# Nanobody variants against a DUF971 domain-containing protein

Target, a DUF971 domain-containing protein from an Acidobacteriota bacterium: MTESYDRQAPETLALTGDNHVLQINWDDAHVSRHRLDALRAECPCAHCQGHSPEQSLNLTPAQFAGIQLTDMAVVGRYAYNLVFSDGHNTGIYTLKILYELPNSA
Starting nanobody, a single-domain binder: EVQLVESGGGLVQAGGSLGLSCSASGLAFSINVMGWYRQAPGKQREFVARITSDGSTTYADTVKGRFTISRDNAKNTVYLQMNSLKPEDTAVYYCSSGLGERIGYWGQGTLVTVSS

The two are predicted to dock like this:
């Protein structure tokens, strides 16, 4: 069962799985484990999500095999900008997105 | 905006001790590898110490046993405790941050001068 986000905060962040998994330990003891290829495929930016369902790119983790995280910067109080090794840097991943996204690892 | 700000540099006599700190902002600090590098006049910047997100440390051979890197993730700060200082340790010391083996950001540097 996926828990709903209600202002939980990350306590720790780590790259695990030989630097292919972002692990977040939340202050409510919830643990997120996200493969980087899955995060890249789920990028919330306008380009990756398209402007409408007909314009969706239908990205899959397989398209990003071996992708690495090159930067993770704080945006405001409730998000991170994730920068990937393919140069993609437009994704703003909110805490709600990261918390509610099902584990892929 | 990412900022790394070093402090604690100054003049110290040989055999003495000095503590440096580096305050970071704009980063997901706890997943970053933090490090210290130094550059003496007329020389290339060289590695001094590195501390990973999980606390593992690596030191240049020239400073092993004398310098200690540590971090405080609650304060977004990395430290370099320098003991048994030698004139050869005179340099501008730079804080660094990055993910994995990549360095993404540098501080402005703080000057350490060790007098004989």
């Amino acid at each position: 069962m996926t828990e709903s986000y209600d202002r939980q905060a990350p306590e720790t962040l780590a790259l695990t799985g030989d630097n292919h998994v972002l692990q977040i330990n939340w202050d409510d003891a919830h643990v997120s484990r996200h493969r980087l290829d899955a995060l890249r495929a789920e990028c919330p930016c306008a380009h990756c999500q398209g402007h409408s369902p007909e314009q969706s790119l239908n990205l899959t983790p397989a398209q990003f095999a071996g992708i690495q995280l090159t930067d993770m910067a704080v945006v405001g109080r409730y998000a991170y900008n994730l920068v990937f090794s393919d140069g993609h840097n437009t994704g703003i991943y909110t805490l709600k997105i990261l918390y509610e996204l099902p584990n892929s690892a | 905006e990412v900022q790394l700000v070093e402090s604690g540099g100054g003049l110290v006599q040989a055999g003495g001790s000095l503590g440096l700190s580096c305050s970071a902002s704009g980063l997901a600090f706890s997943i970053n590898v933090m490090g210290w590098y130094r550059q003496a006049p007329g020389k290339q910047r060289e590695f001094v110490a590195r501390i990973t997100s999980d606390g593992s440390t690596t030191y240049a051979d020239t400073v092993k046993g004398r310098f200690t890197i540590s971090r405080d993730n609650a304060k977004n700060t990395v430290y370099l405790q320098m003991n048994s200082l030698k004139p050869e340790d005179t340099a501008v010391y730079y804080c660094s941050s990055g993910l994995g083996e990549r360095i993404g950001y540098w501080g402005q540097g703080t000057l350490v001068t060790v007098s004989s």

The part of the target considered here is built mainly from strands. One stretch runs from Glu11 to Leu15, another from Thr70 to Val75, and Tyr80 lies on a strand as well; Leu69 and Gly76 sit in loops. The surface is mixed. Leu13, Leu15, Met72 and Val74 are greasy, Thr70 is polar, and Glu11 and Asp71 carry negative charge. A binder could therefore use greasy side chains, hydrogen-bonding groups, or both. The nanobody's candidates for this work are its three variable loops, CDR1, CDR2 and CDR3.

Both the complexes and the binding outcomes described below were computed from models of target and nanobody together; none was measured. The starting nanobody had no reliably modelled placement on the target, so its contacts could not be listed. It served as the first reference. Each variant was compared with the reference of the moment and replaced it only if it was predicted to bind better.

Variant 1. Three replacements were made together: Ile31 to Gly in CDR1, and Leu99 to Tyr and Tyr105 to Phe in CDR3. The first removed a greasy side chain, the second exchanged a greasy chain for an aromatic ring with a hydroxyl, and the third removed a hydroxyl. No dependable contacts were known for the old residues. Predicted affinity decreased, and the reference was kept. The variant had no trustworthy placement either, so the loss could not be explained by contacts or assigned to any one replacement.

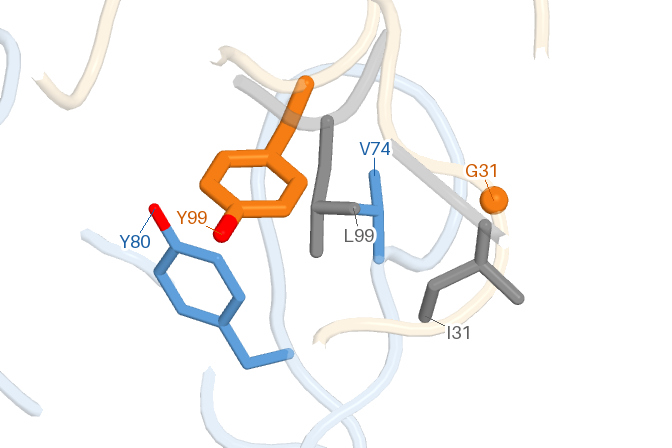
Close-up of Leu99 to Tyr and Ile31 to Gly, with the old binder laid onto the new pose: old side chains gray, new ones orange, and the target's Val74 and Tyr80 blue. Only one of the repeated predictions is pictured each time, with dashes for its possible hydrogen bonds; the text counts only contacts that most of the models share.

Variant 2. The single replacement was Gly104 to Ala in CDR3, which adds one methyl group to a residue that had no side chain. The reference still offered no reliable contacts for this position. The result was a predicted loss, and the starting nanobody remained the reference. Since the variant was not confidently placed, the contacts gave no reason.

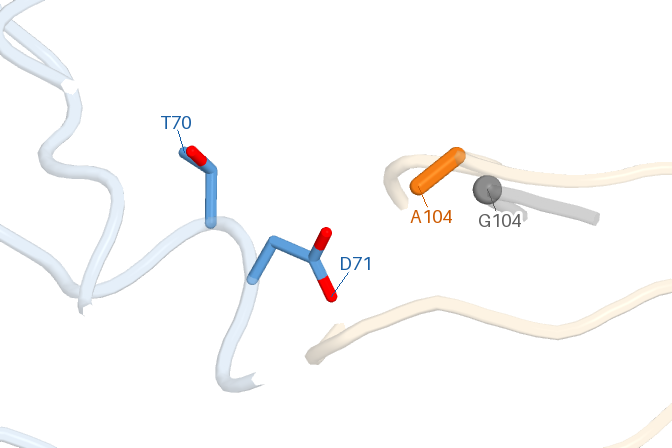
Close-up of Gly104 to Ala, with the target's Thr70 and Asp71.

Variant 3. In CDR1, Ala28 to Leu exchanged a small greasy side chain for a larger one. What Ala28 touched, if anything, was not known at this stage. Predicted affinity decreased, leaving the reference unchanged. The model again failed to settle on a placement, so whether the extra bulk was at fault remained open.

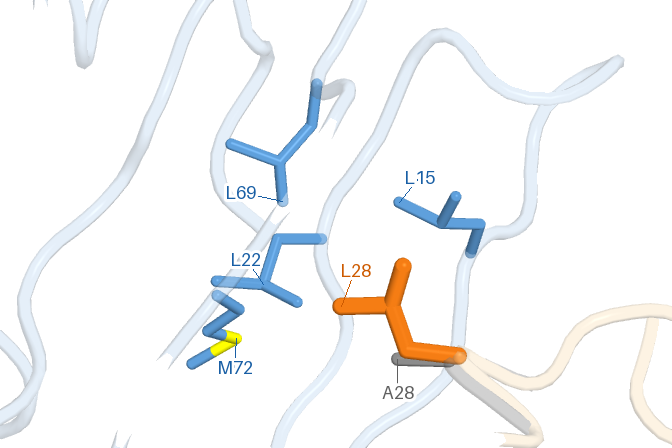
Close-up of Ala28 to Leu, with the old binder laid onto the new pose and the target's Leu15, Leu22, Leu69 and Met72.

Variant 4. Asn32 to Arg, also in CDR1, put a long, positively charged side chain in place of a short, neutral polar one. Asn32 had no established contacts. On paper, a positive charge might suit a surface containing Asp71. There was nevertheless a predicted loss, and the reference stood. No confident placement emerged, so the contacts did not show why the opposite charges failed to help.

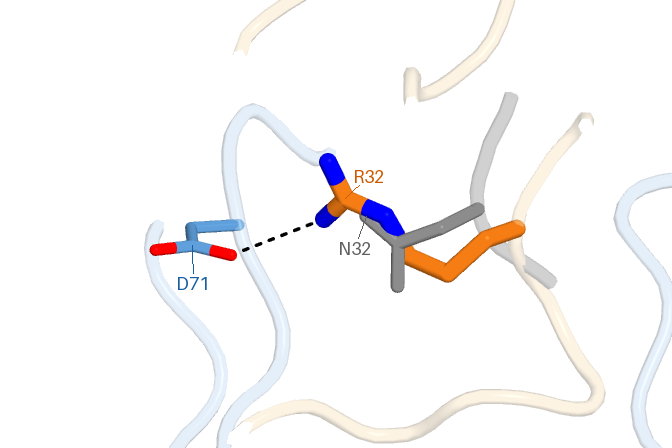
Close-up of Asn32 to Arg, with the target's Asp71.

Variant 5. The same position was changed again, this time Asn32 to Tyr, which introduced a large aromatic ring bearing a hydroxyl. As before, the old asparagine had no contacts that could be relied on. Predicted affinity increased greatly, and this variant became the new reference. In its model, Tyr32 hydrogen-bonded to the target's Asp71 and to the backbone of Met72. A likely reason is that tyrosine combines size with a polar group, which suits a site where greasy and polar features lie side by side.

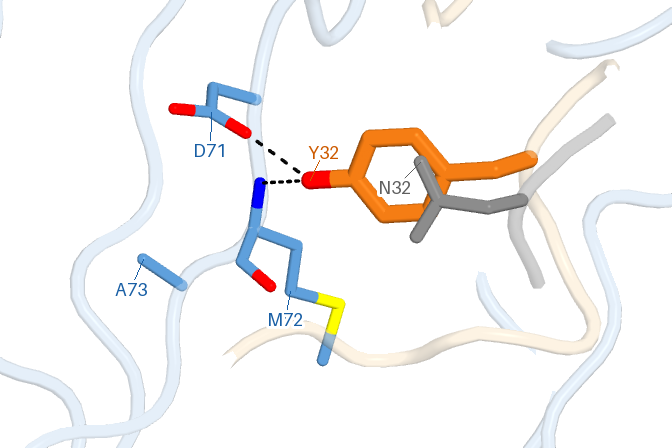
Close-up of Asn32 to Tyr, with the target's Asp71, Met72 and Ala73.

Variant 6. Leu27 to Pro altered CDR1 in the reference that now carried Tyr32. Leu27 made only marginal contact with the target's Met72, Ala73 and Val74. The variant showed a large predicted loss and was not carried forward; its placement was no longer dependable. So slight a contact hardly accounts for so large a change. Proline restricts the backbone, and this may have disturbed the neighboring residues Gly26 and Ala28, both of which hydrogen-bonded to the target through their own backbones.

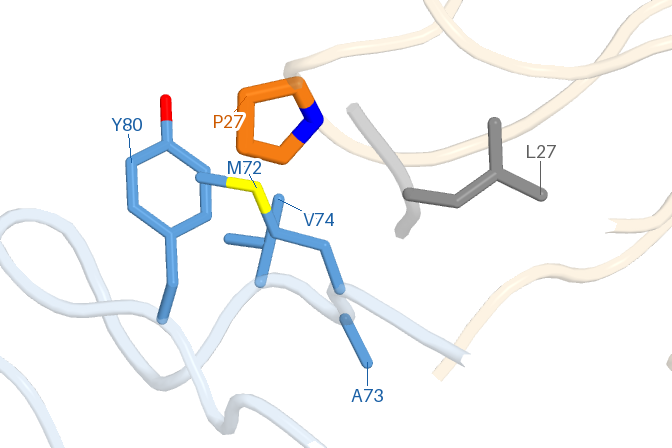
Close-up of Leu27 to Pro, with the variant laid onto the earlier design's pose and the target's Met72, Ala73, Val74 and Tyr80.

Variant 7. At the start of CDR1, Gly26 to Val gave a bare position a branched, greasy side chain. Gly26 had formed a backbone-to-backbone hydrogen bond with the target's Val74. Predicted affinity decreased sharply, so the reference with Tyr32 was retained. The variant had no confident placement in which that bond could be seen. Valine has the same backbone groups as glycine, apart from its side chain, and the contacts did not reveal why the change was so costly.

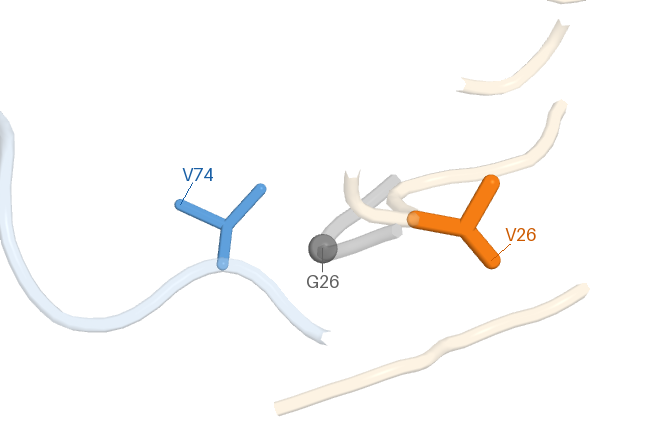
Close-up of Gly26 to Val, with the variant laid onto the earlier design's pose and the target's Val74.

Variant 8. Ile31 to Arg replaced a greasy CDR1 side chain with a long, charged one. Ile31 had rested against the target's Leu13, Ala14, Leu15 and Met72, a thoroughly greasy set of neighbors. A large predicted loss followed, and the reference did not change. The new residue could not be placed with confidence. The probable cause is a mismatch of polarity, since a charged group gains little from greasy surroundings.

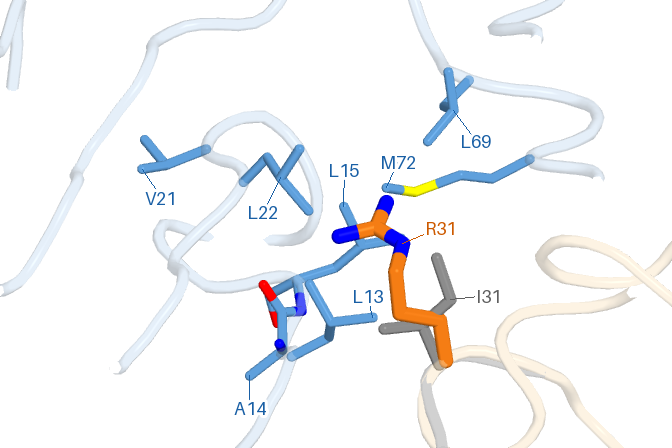
Close-up of Ile31 to Arg, with the variant laid onto the earlier design's pose and target residues including Leu13, Leu15, Leu69 and Met72.

Variant 9. Three CDR1 replacements were combined: Gly26 to Asn, Ala28 to Gly and Ser30 to Gly. In the reference, Gly26 shared a backbone hydrogen bond with Val74. Ala28 shared another with Met72 and also lay against Met72 and Tyr80, while the side chain of Ser30 hydrogen-bonded to the backbone of Leu13. Predicted affinity fell by a wide margin, and the reference was kept. No reliable contacts remained to be described. Glycine has no side chain with which to replace those of Ala28 and Ser30, which may have contributed, but the three effects could not be separated.

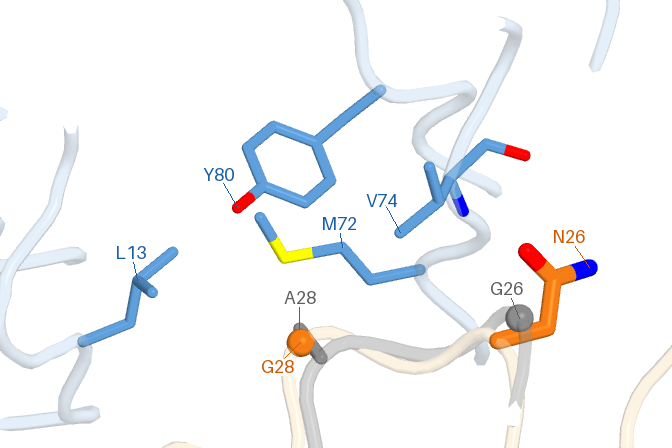
Close-up of Ala28 to Gly and Gly26 to Asn, with the target's Leu13, Met72, Val74 and Tyr80.

Variant 10. Gly26 to Tyr returned to the first of those positions on its own, adding a large aromatic side chain. The backbone hydrogen bond between Gly26 and the target's Val74 was again the contact at stake. The outcome was a large predicted loss, with the reference retained. Once more the placement was uncertain. The contacts did not explain the result, although both tyrosine here and valine in variant 7 were strongly disfavored.

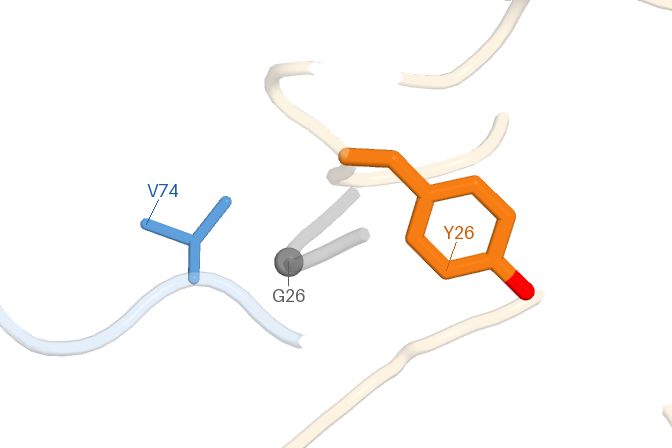
Close-up of Gly26 to Tyr, with the variant laid onto the earlier design's pose and the target's Val74.

Variant 11. Ser30 to Asp and Ile31 to Val in CDR1 were joined by Leu99 to Glu in CDR3. Ser30 had bonded to the backbone of Leu13, and Ile31 had lain among Leu13, Ala14, Leu15 and Met72. Leu99 had covered Leu69, Thr70 and Asp71. Predicted affinity decreased sharply, and the reference stayed in place. The variant's contacts were not dependable. One possible contributor is the glutamate, whose negative charge would have stood where leucine had touched the negatively charged Asp71, but the combination does not isolate it.

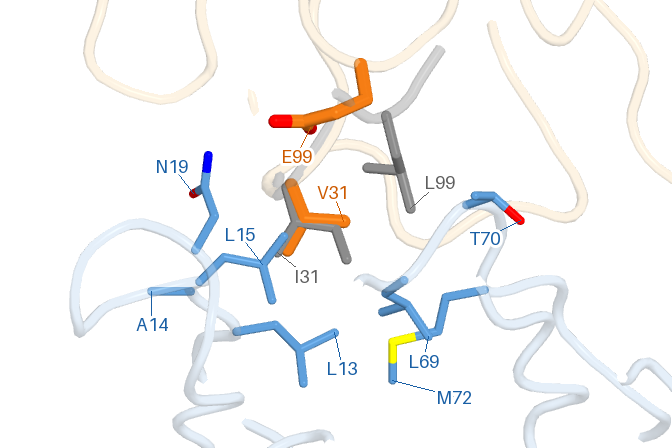
Close-up of Ile31 to Val and Leu99 to Glu, with the variant laid onto the earlier design's pose and target residues including Leu13, Leu15, Leu69, Thr70 and Met72.

Variant 12. Ile31 to His tested a polar ring at the position that had faced Leu13, Ala14, Leu15 and Met72 of the target. There was a large predicted loss, and the reference was unchanged. The model gave no confident placement for the histidine. As with arginine in variant 8, the likely difficulty is a polar group among greasy neighbors.

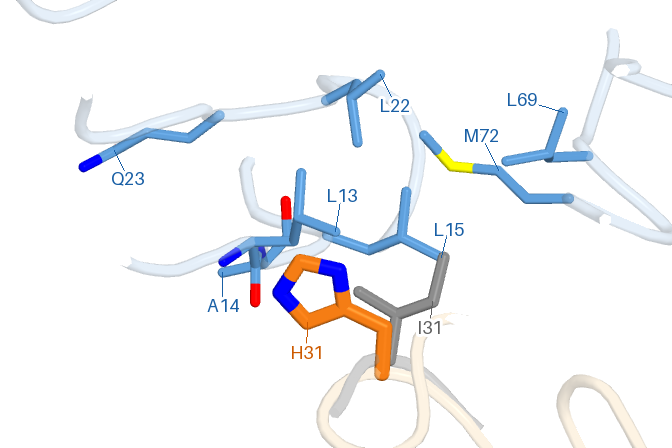
Close-up of Ile31 to His, with the variant laid onto the earlier design's pose and target residues including Leu13, Leu15, Leu69 and Met72.

Variant 13. Ala28 to Gly and Tyr32 to His in CDR1 were made together with Arg102 to Met in CDR3. Ala28 had a backbone hydrogen bond to Met72 and lay against Met72 and Tyr80. Tyr32 had its hydrogen bonds to Asp71 and the Met72 backbone, and Arg102 both bonded to the backbone of Thr70 and rested on that residue. Predicted affinity dropped greatly, so none of the three was adopted. The contacts could no longer be modelled reliably. Methionine lacks arginine's hydrogen-bonding groups and histidine is smaller than tyrosine, so any of the changes may have mattered.

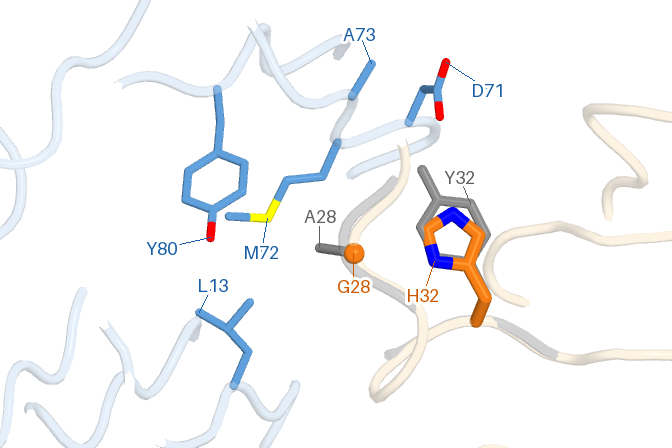
Close-up of Ala28 to Gly and Tyr32 to His, with the variant laid onto the earlier design's pose and target residues including Asp71, Met72 and Tyr80.

Variant 14. Ser30 to Asp was made alone, putting a somewhat larger, negatively charged side chain where serine had hydrogen-bonded to the backbone of the target's Leu13. Predicted affinity increased greatly, and the variant became the reference. Asp30 kept the hydrogen bond and also lay against Leu13, perhaps because its side chain is larger. Meanwhile Arg102 lost both its contacts with Thr70, evidently without cancelling the gain. Because variant 11 had contained this same replacement, its loss probably lay with Val31, Glu99 or the combination.

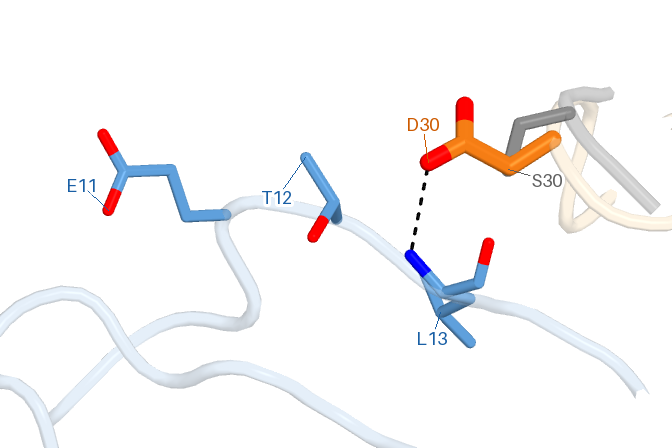
Close-up of Ser30 to Asp, with the target's Glu11, Thr12 and Leu13.

Variant 15. Asp54 to Gly moved to CDR2 and removed a charged side chain. Asp54 had no lasting contact with the target in the reference, which now held both Tyr32 and Asp30. Even so, a large predicted loss resulted, and that reference was kept. The variant had no confident placement, and the contacts offered no explanation.

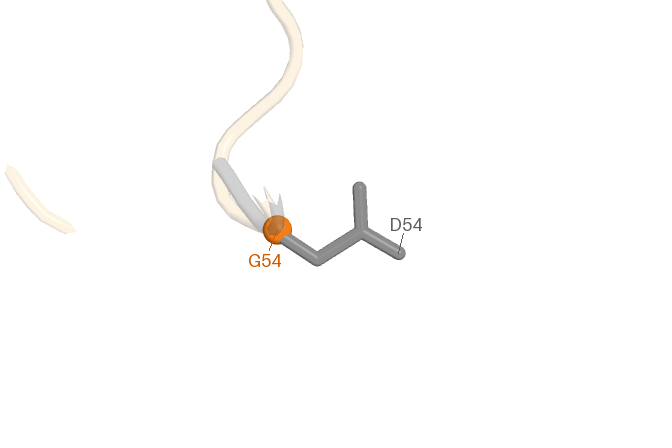
Close-up of Asp54 to Gly, with the variant laid onto the earlier design's pose; no target residue is near enough to be drawn.

Variant 16. Gly26 to Arg and Val33 to Thr in CDR1 were combined with Gly104 to Asn in CDR3. Gly26 had its backbone hydrogen bond with Val74, whereas Val33 and Gly104 had no steady contact with the target. Predicted affinity increased, and all three replacements were carried into the reference. Arg26 preserved the backbone bond, lay against Val74 and hydrogen-bonded through its side chain to the backbone of Gly76. Asn104 bonded to the backbone of Thr70, and Arg102 again rested on Thr70; Thr33 still touched nothing steadily. The new polar side chains probably helped by supplying hydrogen bonds, but the gain cannot be divided among the three.

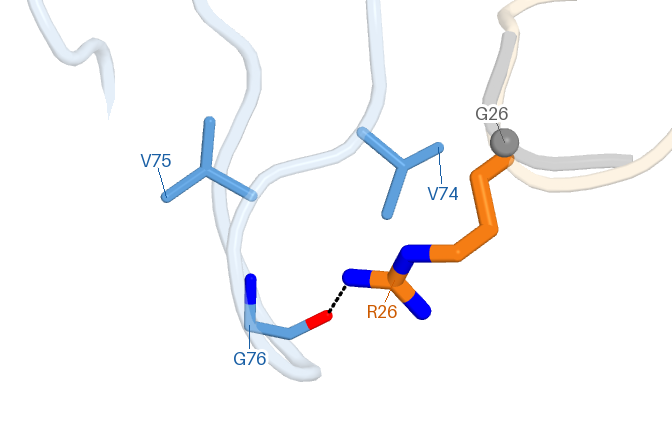
Close-up of Gly26 to Arg, with the target's Val74, Val75 and Gly76.

Variant 17. Tyr105 to His exchanged one ring near the end of CDR3 for a smaller one. Tyr105 had hydrogen-bonded to the target's Asp71 and lain against it. The result was a predicted loss, so the reference from variant 16 was retained. His105 kept the hydrogen bond but not the close packing. Asn104 came to rest on Asp71, while Arg26 lost its packing on Val74. The smaller ring probably covered Asp71 less well.

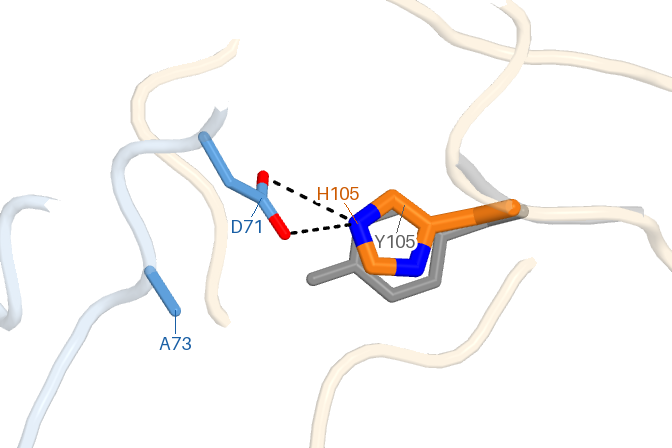
Close-up of Tyr105 to His, with the target's Asp71 and Ala73.

Variant 18. Tyr105 to Arg put a positive charge at the same place, opposite the negative charge of Asp71, which tyrosine had both bonded to and covered. Predicted affinity decreased, and the reference remained as it was. Arg105 did form a salt bridge with Asp71, but Arg26 no longer lay against Val74, nor Arg102 against Thr70. The charge pairing apparently did not make up for the lost packing, including that of the tyrosine ring.

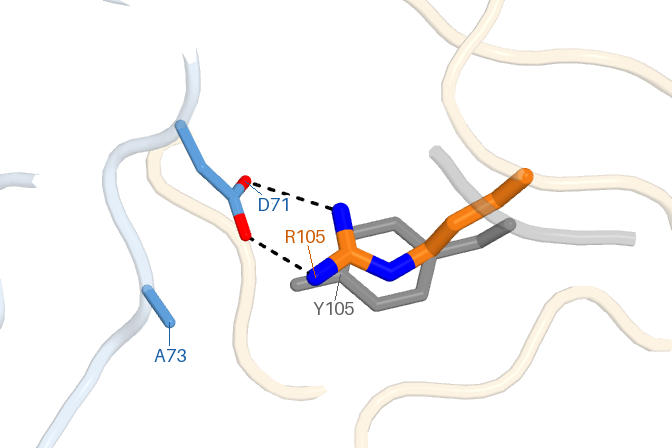
Close-up of Tyr105 to Arg, with the target's Asp71 and Ala73.

Variant 19. Arg102 to Ser shortened a CDR3 side chain that had rested on the target's Thr70. Predicted affinity was essentially unchanged, and the reference was kept. Ser102 made no steady contact, as might be expected of so short a side chain. The packing it gave up therefore seems to have contributed little.

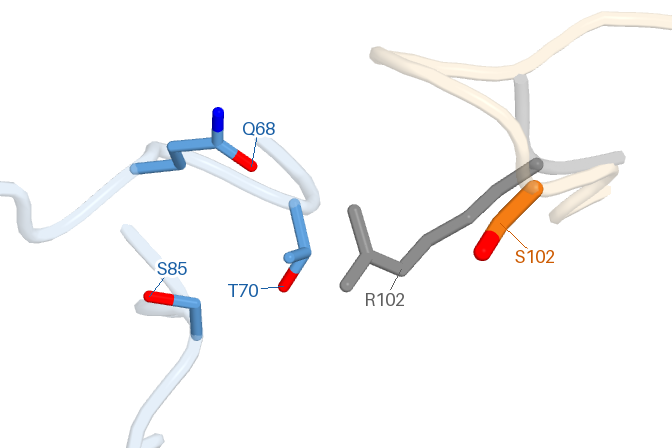
Close-up of Arg102 to Ser, with the target's Gln68, Thr70 and Ser85.

The best design overall was variant 16, carrying Arg26, Asp30, Tyr32, Thr33 and Asn104. Its predicted affinity was far higher than that of the starting nanobody, and its placement on the target was modelled with confidence.

Final nanobody: EVQLVESGGGLVQAGGSLGLSCSASRLAFDIYTMGWYRQAPGKQREFVARITSDGSTTYADTVKGRFTISRDNAKNTVYLQMNSLKPEDTAVYYCSSGLGERINYWGQGTLVTVSS

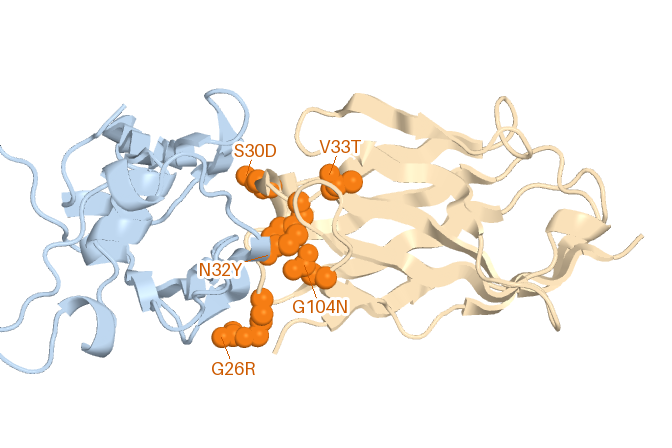
The whole final complex, with the target pale blue, the binder pale orange, and the side chains that differ from the start shown as orange spheres.

What did this target want from a binder? The predictions favored a CDR1 that lies along the strands and carries most of the interface. Position 32 called for tyrosine, which bonded to Asp71 and the Met72 backbone; arginine did not serve there, and histidine failed in company with other changes. Position 31 favored a greasy side chain, isoleucine, against Leu13, Ala14, Leu15 and Met72. Arginine and histidine were each strongly disfavored there, while glycine and valine were tried only in losing combinations. At position 30, a short side chain able to hydrogen-bond to the Leu13 backbone was favored, and aspartate was much preferred to serine.

Position 28 was best left as alanine: leucine was worse in the starting design, and glycine appeared only in losing combinations. Position 26 needed its backbone bond to Val74. Valine and tyrosine were poor choices, while arginine was accepted alongside two other replacements, so its own share is unknown. Proline at position 27 was best avoided.

In CDR3, the predictions favored tyrosine at position 105, where its ring could cover Asp71 as well as bond to it; a hydrogen bond or salt bridge alone was not enough. Leucine at 99 fitted its neighbors, though its replacements were never tested alone. Asparagine at 104 came with a gain but was not isolated, whereas alanine there was worse in the starting design. Position 102 tolerated a change to serine. Finally, Asp54 in CDR2 was worth keeping despite having no steady contact, a reminder that a residue away from the modelled interface can still matter to the prediction.